Q: Which surface of the target does this minibinder cover?

A: It covers a patch of lactoylglutathione lyase where helices, loops and strands meet, mixing charged side chains, hydrophobic spots and exposed backbone. All structures and binding effects here come from computer prediction, not laboratory testing.

Q: The target sequence is: MNNRIALTTLIVHDYDETIAFYTQKLGFHLIEDVQIPKEHKRWVIISPNQSKENGLVLGKAKNDLESKAVGNQTGGRVFLFLYTDDFWYDYNRFKENGVHFIRPPKKESYGTVAVFEDLYGNLWDLLEPKK

The 94-residue starting binder is: SYRKRLKERLSDLMIELRALVGAEKPDAGKVKETIEKILKTLRKMISLEPLQDFKFRLARLKNYRKRLSKNPEVAAIIEEGMKKFREIIKEKAQ

Co-folded model of the target and the binder:
């Protein structure tokens, strides 16, 4: 099978503050950052890994409808899942960096999970699947 | 440590603010009180935390202000908090 989900759009108010949060606080990588002059926008991709296989493409909100989606793309539900091989290493690192966890760590039958929010309030599961 | 306790205090206040702003009818008094507590905590952290962290917290308030366009009383309270927040950032940048 050759189909994959390559990019997920993250609606933002500002490219640079988003890049700073995800790279400095979560350890994501800036994969691409290219100016597109004819469209008056930037092509910005960040990813938890250094691969272009998948990632978040940043979309700068350009009207009121998109602005209301910033930090709220799923209406208050979890937006994305960040899988980890070492839950407590990432959890403690994120907490030390000031990342807010709105749901504390919990061991479930499927793994260890906590919920954190990004700079705008989008919710992420940090999840170490049960081995 | 004192630094760790301030970071935990700030985290708890930001979580509280998220819940207050997300209510169907946000309580303006509680929002104001929570923002004032956040500002007090941030002032204690000026020499302890990087400038960028203060900018992230301001970005969150800016987002809340935009989401609450139909709640003018609460939006005005958030805007006033943002003004004080920007003063803290300016002081820290010196």
């Amino acid at each position: 099978m050759n189909n994959r989900i390559a990019l997920t759009t993250l609606i933002v108010h500002d490219y640079d503050e988003t890049i700073a949060f995800y790279t400095q606080k979560l350890g994501f990588h800036l994969i691409e950052d290219v100016q597109i002059p004819k469209e008056h926008k930037r092509w910005v991709i960040i990813s938890p890994n250094q691969s272009k296989e998948n990632g978040l493409v940043l979309g700068k909100a350009k009207n009121d409808l998109e602005s209301k989606a910033v930090g709220n793309q799923t209406g208050g539900r979890v937006f994305l899942f960040l899988y980890t091989d070492d839950f407590w290493y990432d959890y403690n690192r994120f907490k030390e960096n000031g990342v807010h966890f709105i749901r504390p760590p919990k061991k479930e039958s499927y793994g260890t999970v906590a919920v954190f929010e990004d700079l705008y309030g989008n919710l992420w599961d940090l999840l170490e699947p049960k081995k | 440590s004192y630094r760790k306790r301030l970071k935990e205090r700030l985290s708890d206040l930001m979580i509280e603010l998220r819940a207050l702003v997300g209510a169907e009818k946000p309580d303006a008094g509680k929002v104001k009180e929570t923002i004032e507590k956040i500002l007090k905590t941030l002032r204690k952290m000026i020499s302890l935390e990087p400038l960028q962290d203060f900018k992230f917290r301001l970005a969150r308030l800016k987002n809340y202000r935009k989401r609450l366009s139909k709640n003018p009383e609460v939006a005005a309270i958030i805007e006033e908090g943002m003004k004080k927040f920007r003063e803290i950032i300016k002081e820290k940048a010196q």

Each step is compared with the reference, the best design so far. Would I regret ordering N63A?

A: Binder N63, in helix 3, hydrogen-bonds to target H13 and the backbone of V70 and Y120. No, predicted binding improves greatly, and N63A joins the reference. Alanine only grazes those residues, but binder R60, K66 and R67 gain contacts with target G121, S67 and V70, respectively. A smaller side chain may let the helix settle better.

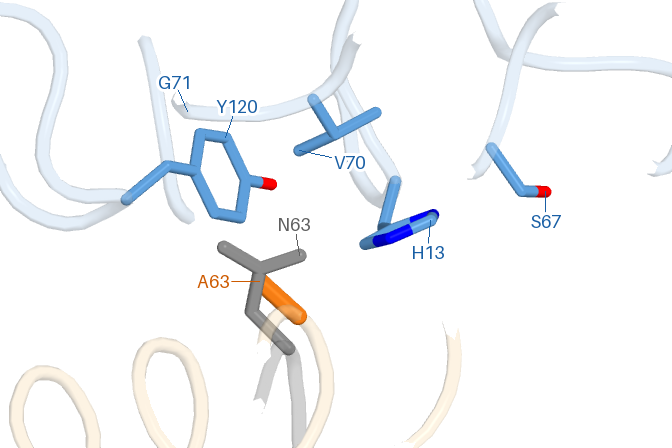
Binder mutation N63A, with the old side chain gray, the new one orange, and target H13, S67, V70, G71 and Y120 blue. Only one of the repeated predictions is pictured each time, with dashes for its possible hydrogen bonds; a bond that most other predictions lack is treated as absent in the text.

Q: Is the R57K variant going to bind worse?

A: In the reference, binder R57 in helix 3 just brushes target G98. No, it is predicted to bind better, and R57K is kept. Lysine lies against target H100 and hydrogen-bonds to it, perhaps fitting this spot better while preserving the charge.

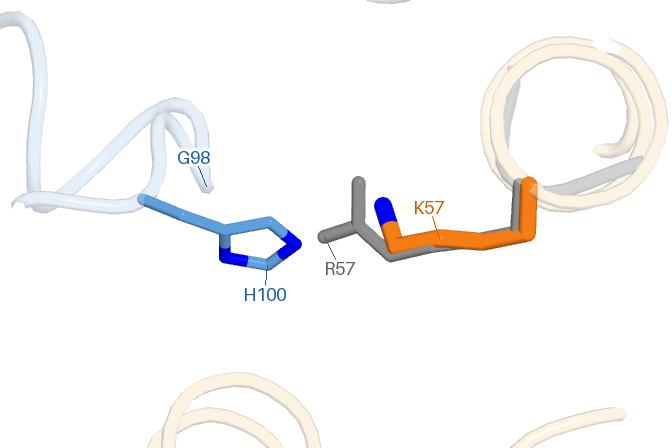
Binder R57K beside target G98 and H100.

Q: Do M14I and R18P together represent an improvement?

A: In helix 1, binder M14 rests on target H100, while binder R18 forms a salt bridge with target E117, touches L123 and hydrogen-bonds to the G121 backbone. No, the prediction is a large regression. Neither replacement holds a steady contact. Proline may also distort the helix, though this step cannot divide the blame.

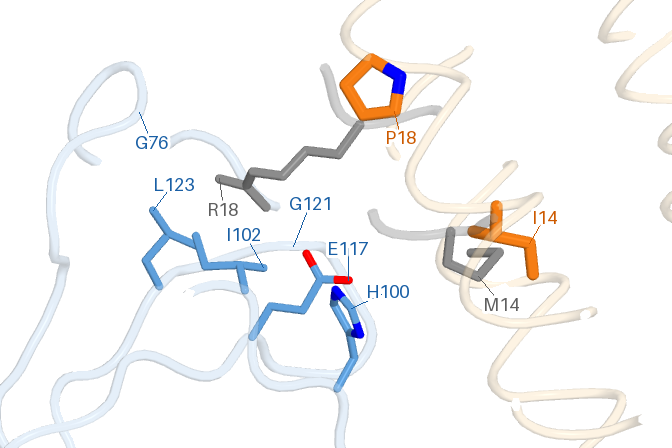
Binder M14I and R18P near target H100, E117, G121 and L123.

Q: Is I15E a neutral change?

A: Binder I15, in helix 1, sits against target I102. No, it is predicted to be detrimental. Glutamate gives up that hydrophobic contact and lies near target E117, which probably repels it.

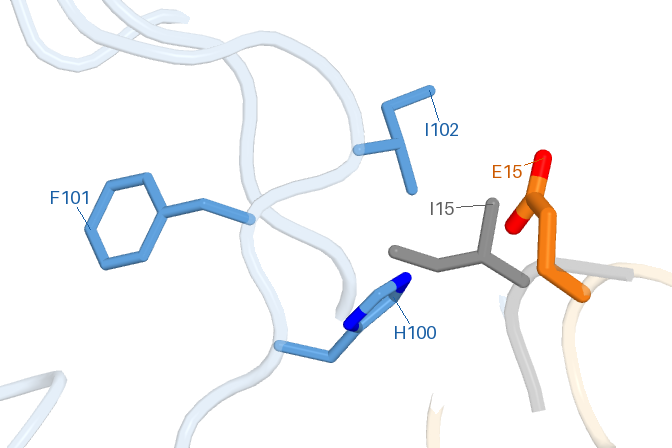
Binder I15E with target H100, F101 and I102.

Q: Briefly, how does M14L with F56D change binding?

A: Binder M14 touches target H100, and binder F56, in helix 3, nestles among target A20, F21, K25 and L119. The pair erodes predicted binding. Leucine still reaches target H100, while aspartate touches F21 and forms a salt bridge with K25. Lost hydrophobic coverage seems the likelier cause, although neither mutation is isolated.

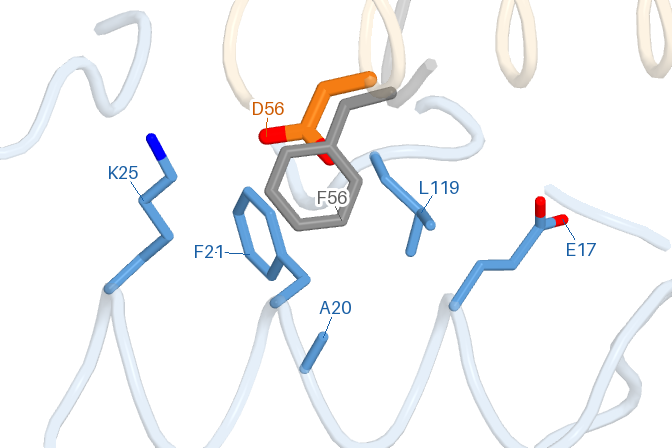
Binder F56D among target A20, F21, K25 and L119.

Q: Is R67L something I'd regret ordering?

A: Binder R67, in helix 3, lies along target K68, G71 and N72 and hydrogen-bonds to the backbone of V70 and Y120. Probably, since modelled binding gets much worse. Leucine retains only target N72, and its side chain cannot donate hydrogen bonds, which likely explains the drop.

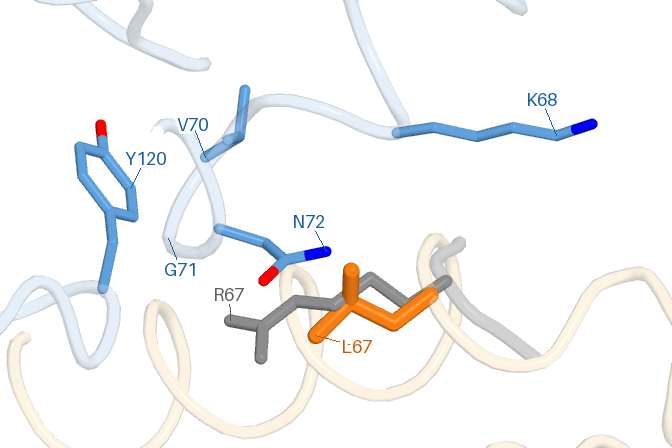
Binder R67L with target K68, V70, G71, N72 and Y120.

Q: Will the Q52M variant bind worse?

A: Binder Q52, in helix 3, skims target E17, A20 and Q24. No, it is expected to bind about equally, so the reference stays. Methionine settles against target A20, apparently too small a gain to matter.

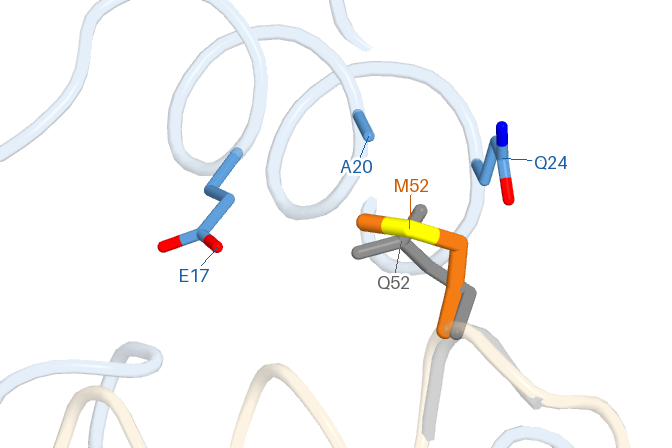
Binder Q52M near target E17, A20 and Q24.

Q: Is R18N an improvement?

A: Binder R18 links helix 1 to target E117, G121 and L123. No, it is a large computed regression. Asparagine scarcely reaches target E117, suggesting that arginine's length and charge matter even when no proline is involved.

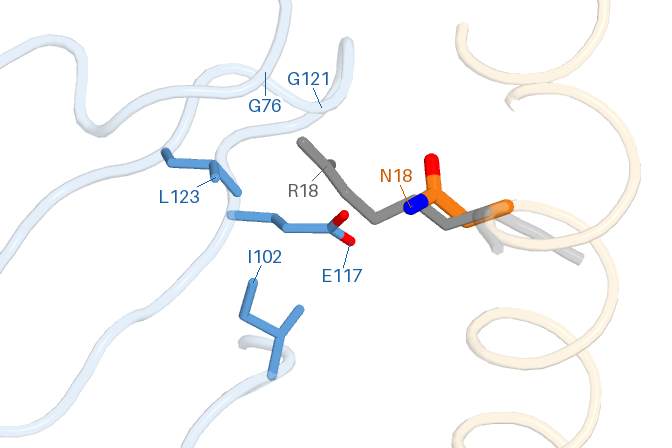
Binder R18N facing target E117, G121 and L123.

Q: Is combining D53Y and F56V neutral?

A: In helix 3, binder D53 forms a salt bridge with target K25, and binder F56 covers the neighboring hydrophobic patch. No, the combination is predicted to be highly detrimental. The binder adopts a different pose, with tyrosine hydrogen-bonding to target E17 and valine touching target H13. Losing both original attachments may let it shift.

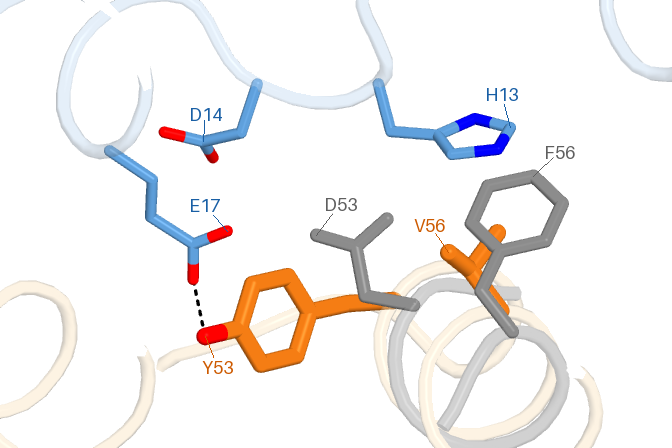
Binder D53Y and F56V near target H13, D14 and E17, with the old binder overlaid on the new pose.

Q: What do K7H and Q52F do together?

A: Binder K7, in helix 1, hydrogen-bonds to the backbone of target E96, while binder Q52 lightly meets target E17, A20 and Q24. They weaken predicted binding. Phenylalanine rests on target A20, and histidine only grazes target G98. The lost hydrogen bond may contribute, but so may the bulkier ring.

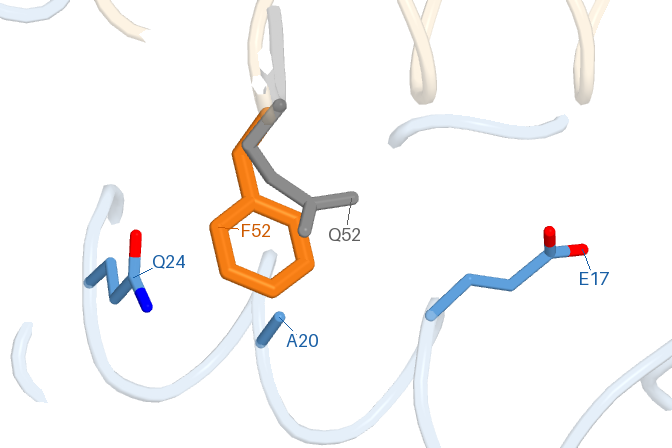
Binder Q52F beside target E17, A20 and Q24.

Q: Would I regret ordering R60H?

A: Binder R60, in helix 3, forms a salt bridge with target E117, touches Y120 and G121, and hydrogen-bonds to the D118 and L119 backbone. Not really, as predicted binding is about unchanged, and the reference keeps arginine. Histidine fits against target E117, L119 and Y120 and still bonds to the L119 backbone, which may offset the lost salt bridge.

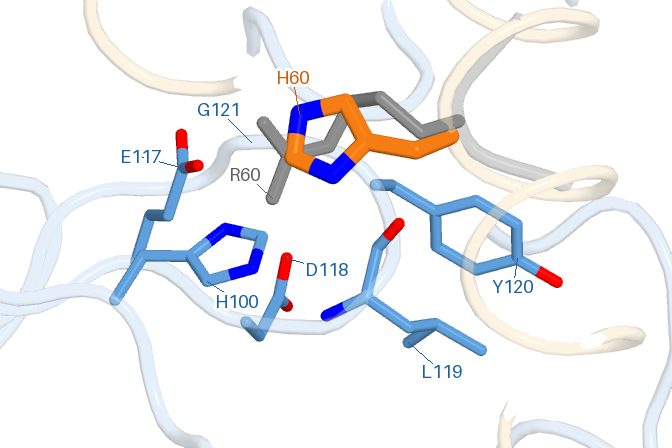
Binder R60H against target E117, D118, L119 and Y120.

Q: Is I15V going to bind worse?

A: Binder I15 supplies the contact with target I102. No, modelled binding is about equal, and the mutation is not kept. Valine preserves that contact, so a smaller hydrophobic side chain seems sufficient where glutamate is not.

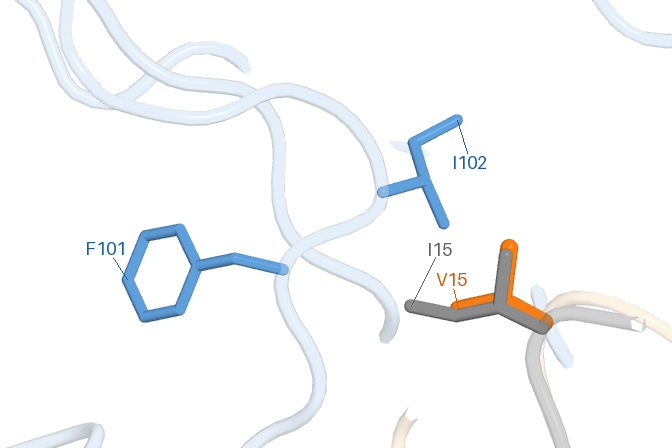
Binder I15V with target F101 and I102.

Q: Does K7I with R60E improve binding?

A: Binder K7 holds the backbone of target E96, and binder R60 engages target E117 through G121. No, the prediction is a severe regression. The binder cannot be placed reliably, so its new contacts are unknown. Repulsion between glutamate and target E117 is plausible, but cannot be separated from the effect of K7I.

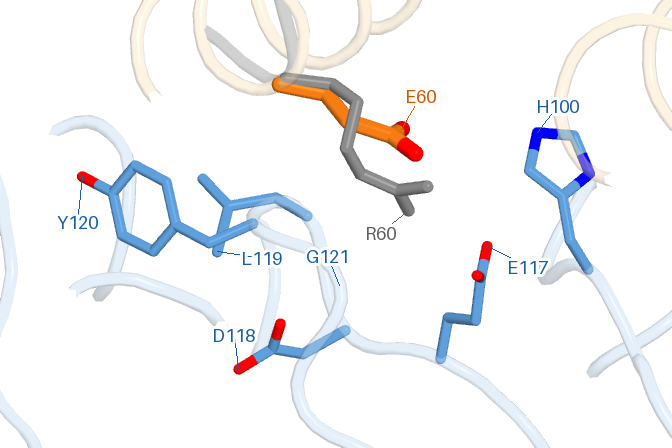
Binder R60E near target E117, D118, L119 and Y120, with the variant overlaid on the earlier pose.

Q: Are K62R and F85L neutral as a pair?

A: Binder K62, in helix 3, touches target H13, whereas binder F85, in helix 4, has no lasting target contact. No, they are predicted to be beneficial, and both enter the reference. Arginine forms a salt bridge with target E17, while leucine stays out of steady contact. The bridge could explain the gain, but F85L might contribute through the binder's fold.

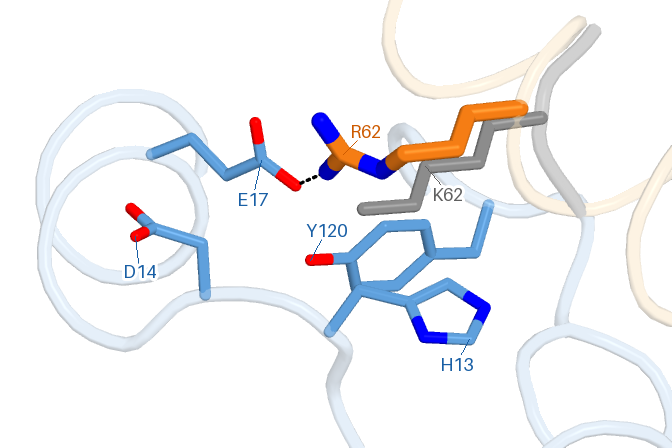
Binder K62R with target H13, D14, E17 and Y120.

Q: How does K66F change binding?

A: Binder K66, in helix 3, leans on target H13 and S67. The mutation leaves computed binding about as it is and is not carried forward. Phenylalanine touches the same pair, suggesting that charge is dispensable here. Added contacts from binder R60, A63 and R67 bring no clear benefit.

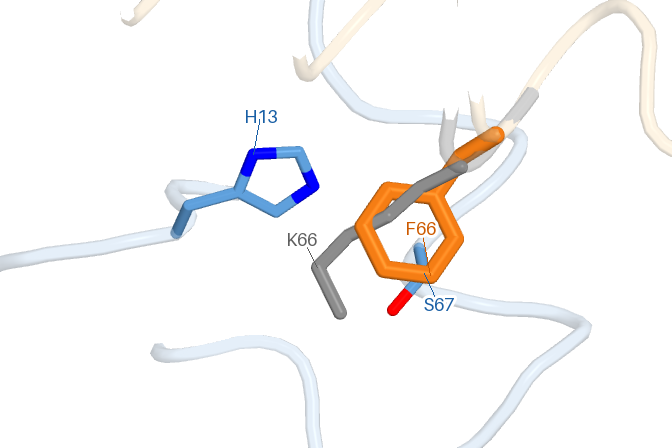
Binder K66F beside target H13 and S67.

Q: Would I regret ordering I15E together with R67A?

A: Binder I15 meets target I102, while binder R67 now touches target K68 and N72 and bonds to the V70 backbone. Probably, because predicted binding falls sharply. Glutamate merely brushes target H100, and alanine hardly reaches target K68. Binder M14 and K57 also lose target H100, so weakening both helices' contacts may loosen the wider interface.

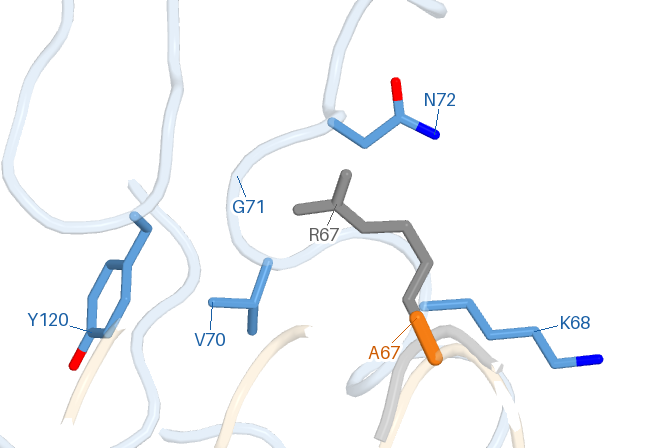
Binder R67A near target K68, V70 and N72.

Q: Will F56L with R60F bind worse?

A: Binder F56 covers target A20, F21, K25 and L119, and binder R60 holds target E117 through Y120. Yes, it is predicted to bind far worse. No trustworthy arrangement emerges, so contacts cannot explain the result. Leucine may underfill the patch, or phenylalanine may lack the hydrogen bonding that arginine and histidine offer.

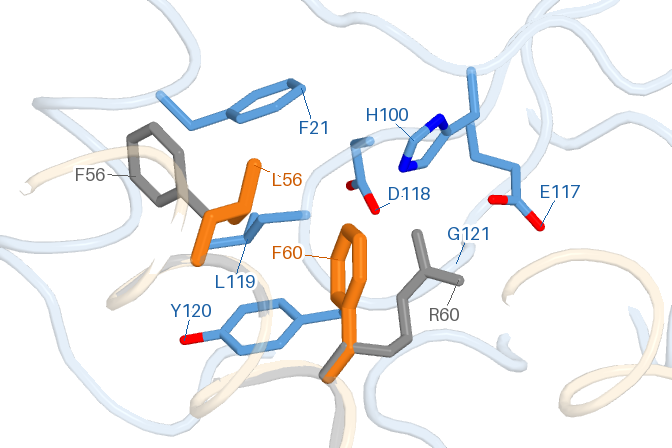
Binder F56L and R60F near target F21, E117, L119 and Y120, with the variant overlaid on the earlier pose.

Q: Which design comes out best overall?

A: The one carrying N63A, R57K, K62R and F85L. It is predicted to bind far better than the start, with a confidently modelled interface.

Its sequence is: SYRKRLKERLSDLMIELRALVGAEKPDAGKVKETIEKILKTLRKMISLEPLQDFKFKLARLRAYRKRLSKNPEVAAIIEEGMKKLREIIKEKAQ

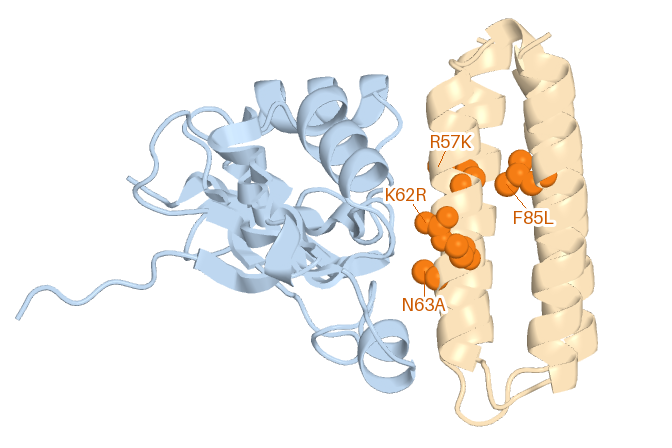
The whole final complex, with the target pale blue, the binder pale orange, and side chains that differ from the start as orange spheres.

Q: What does this target want from a binder?

A: On binder helix 1, the predictions favor a long, positive R18 reaching target E117 and G121, and isoleucine or valine at position 15 against target I102. Binder K7 and M14 also make contacts, though their separate worth is unresolved.

On helix 3, they favor a small alanine at 63, lysine at 57 against target H100, and arginine at 67 bonding to target backbone. Binder position 60 accepts arginine or histidine, both able to hydrogen-bond to target L119. Paired mutations point, less firmly, to phenylalanine at 56 on the hydrophobic patch and arginine at 62 beside target E17. Binder positions 52 and 66 allow some latitude.

The predictions argue against shortening binder R18 or making R67 hydrophobic. They also caution against putting acidic side chains near target E117, placing proline in helix 1, or shrinking binder F56.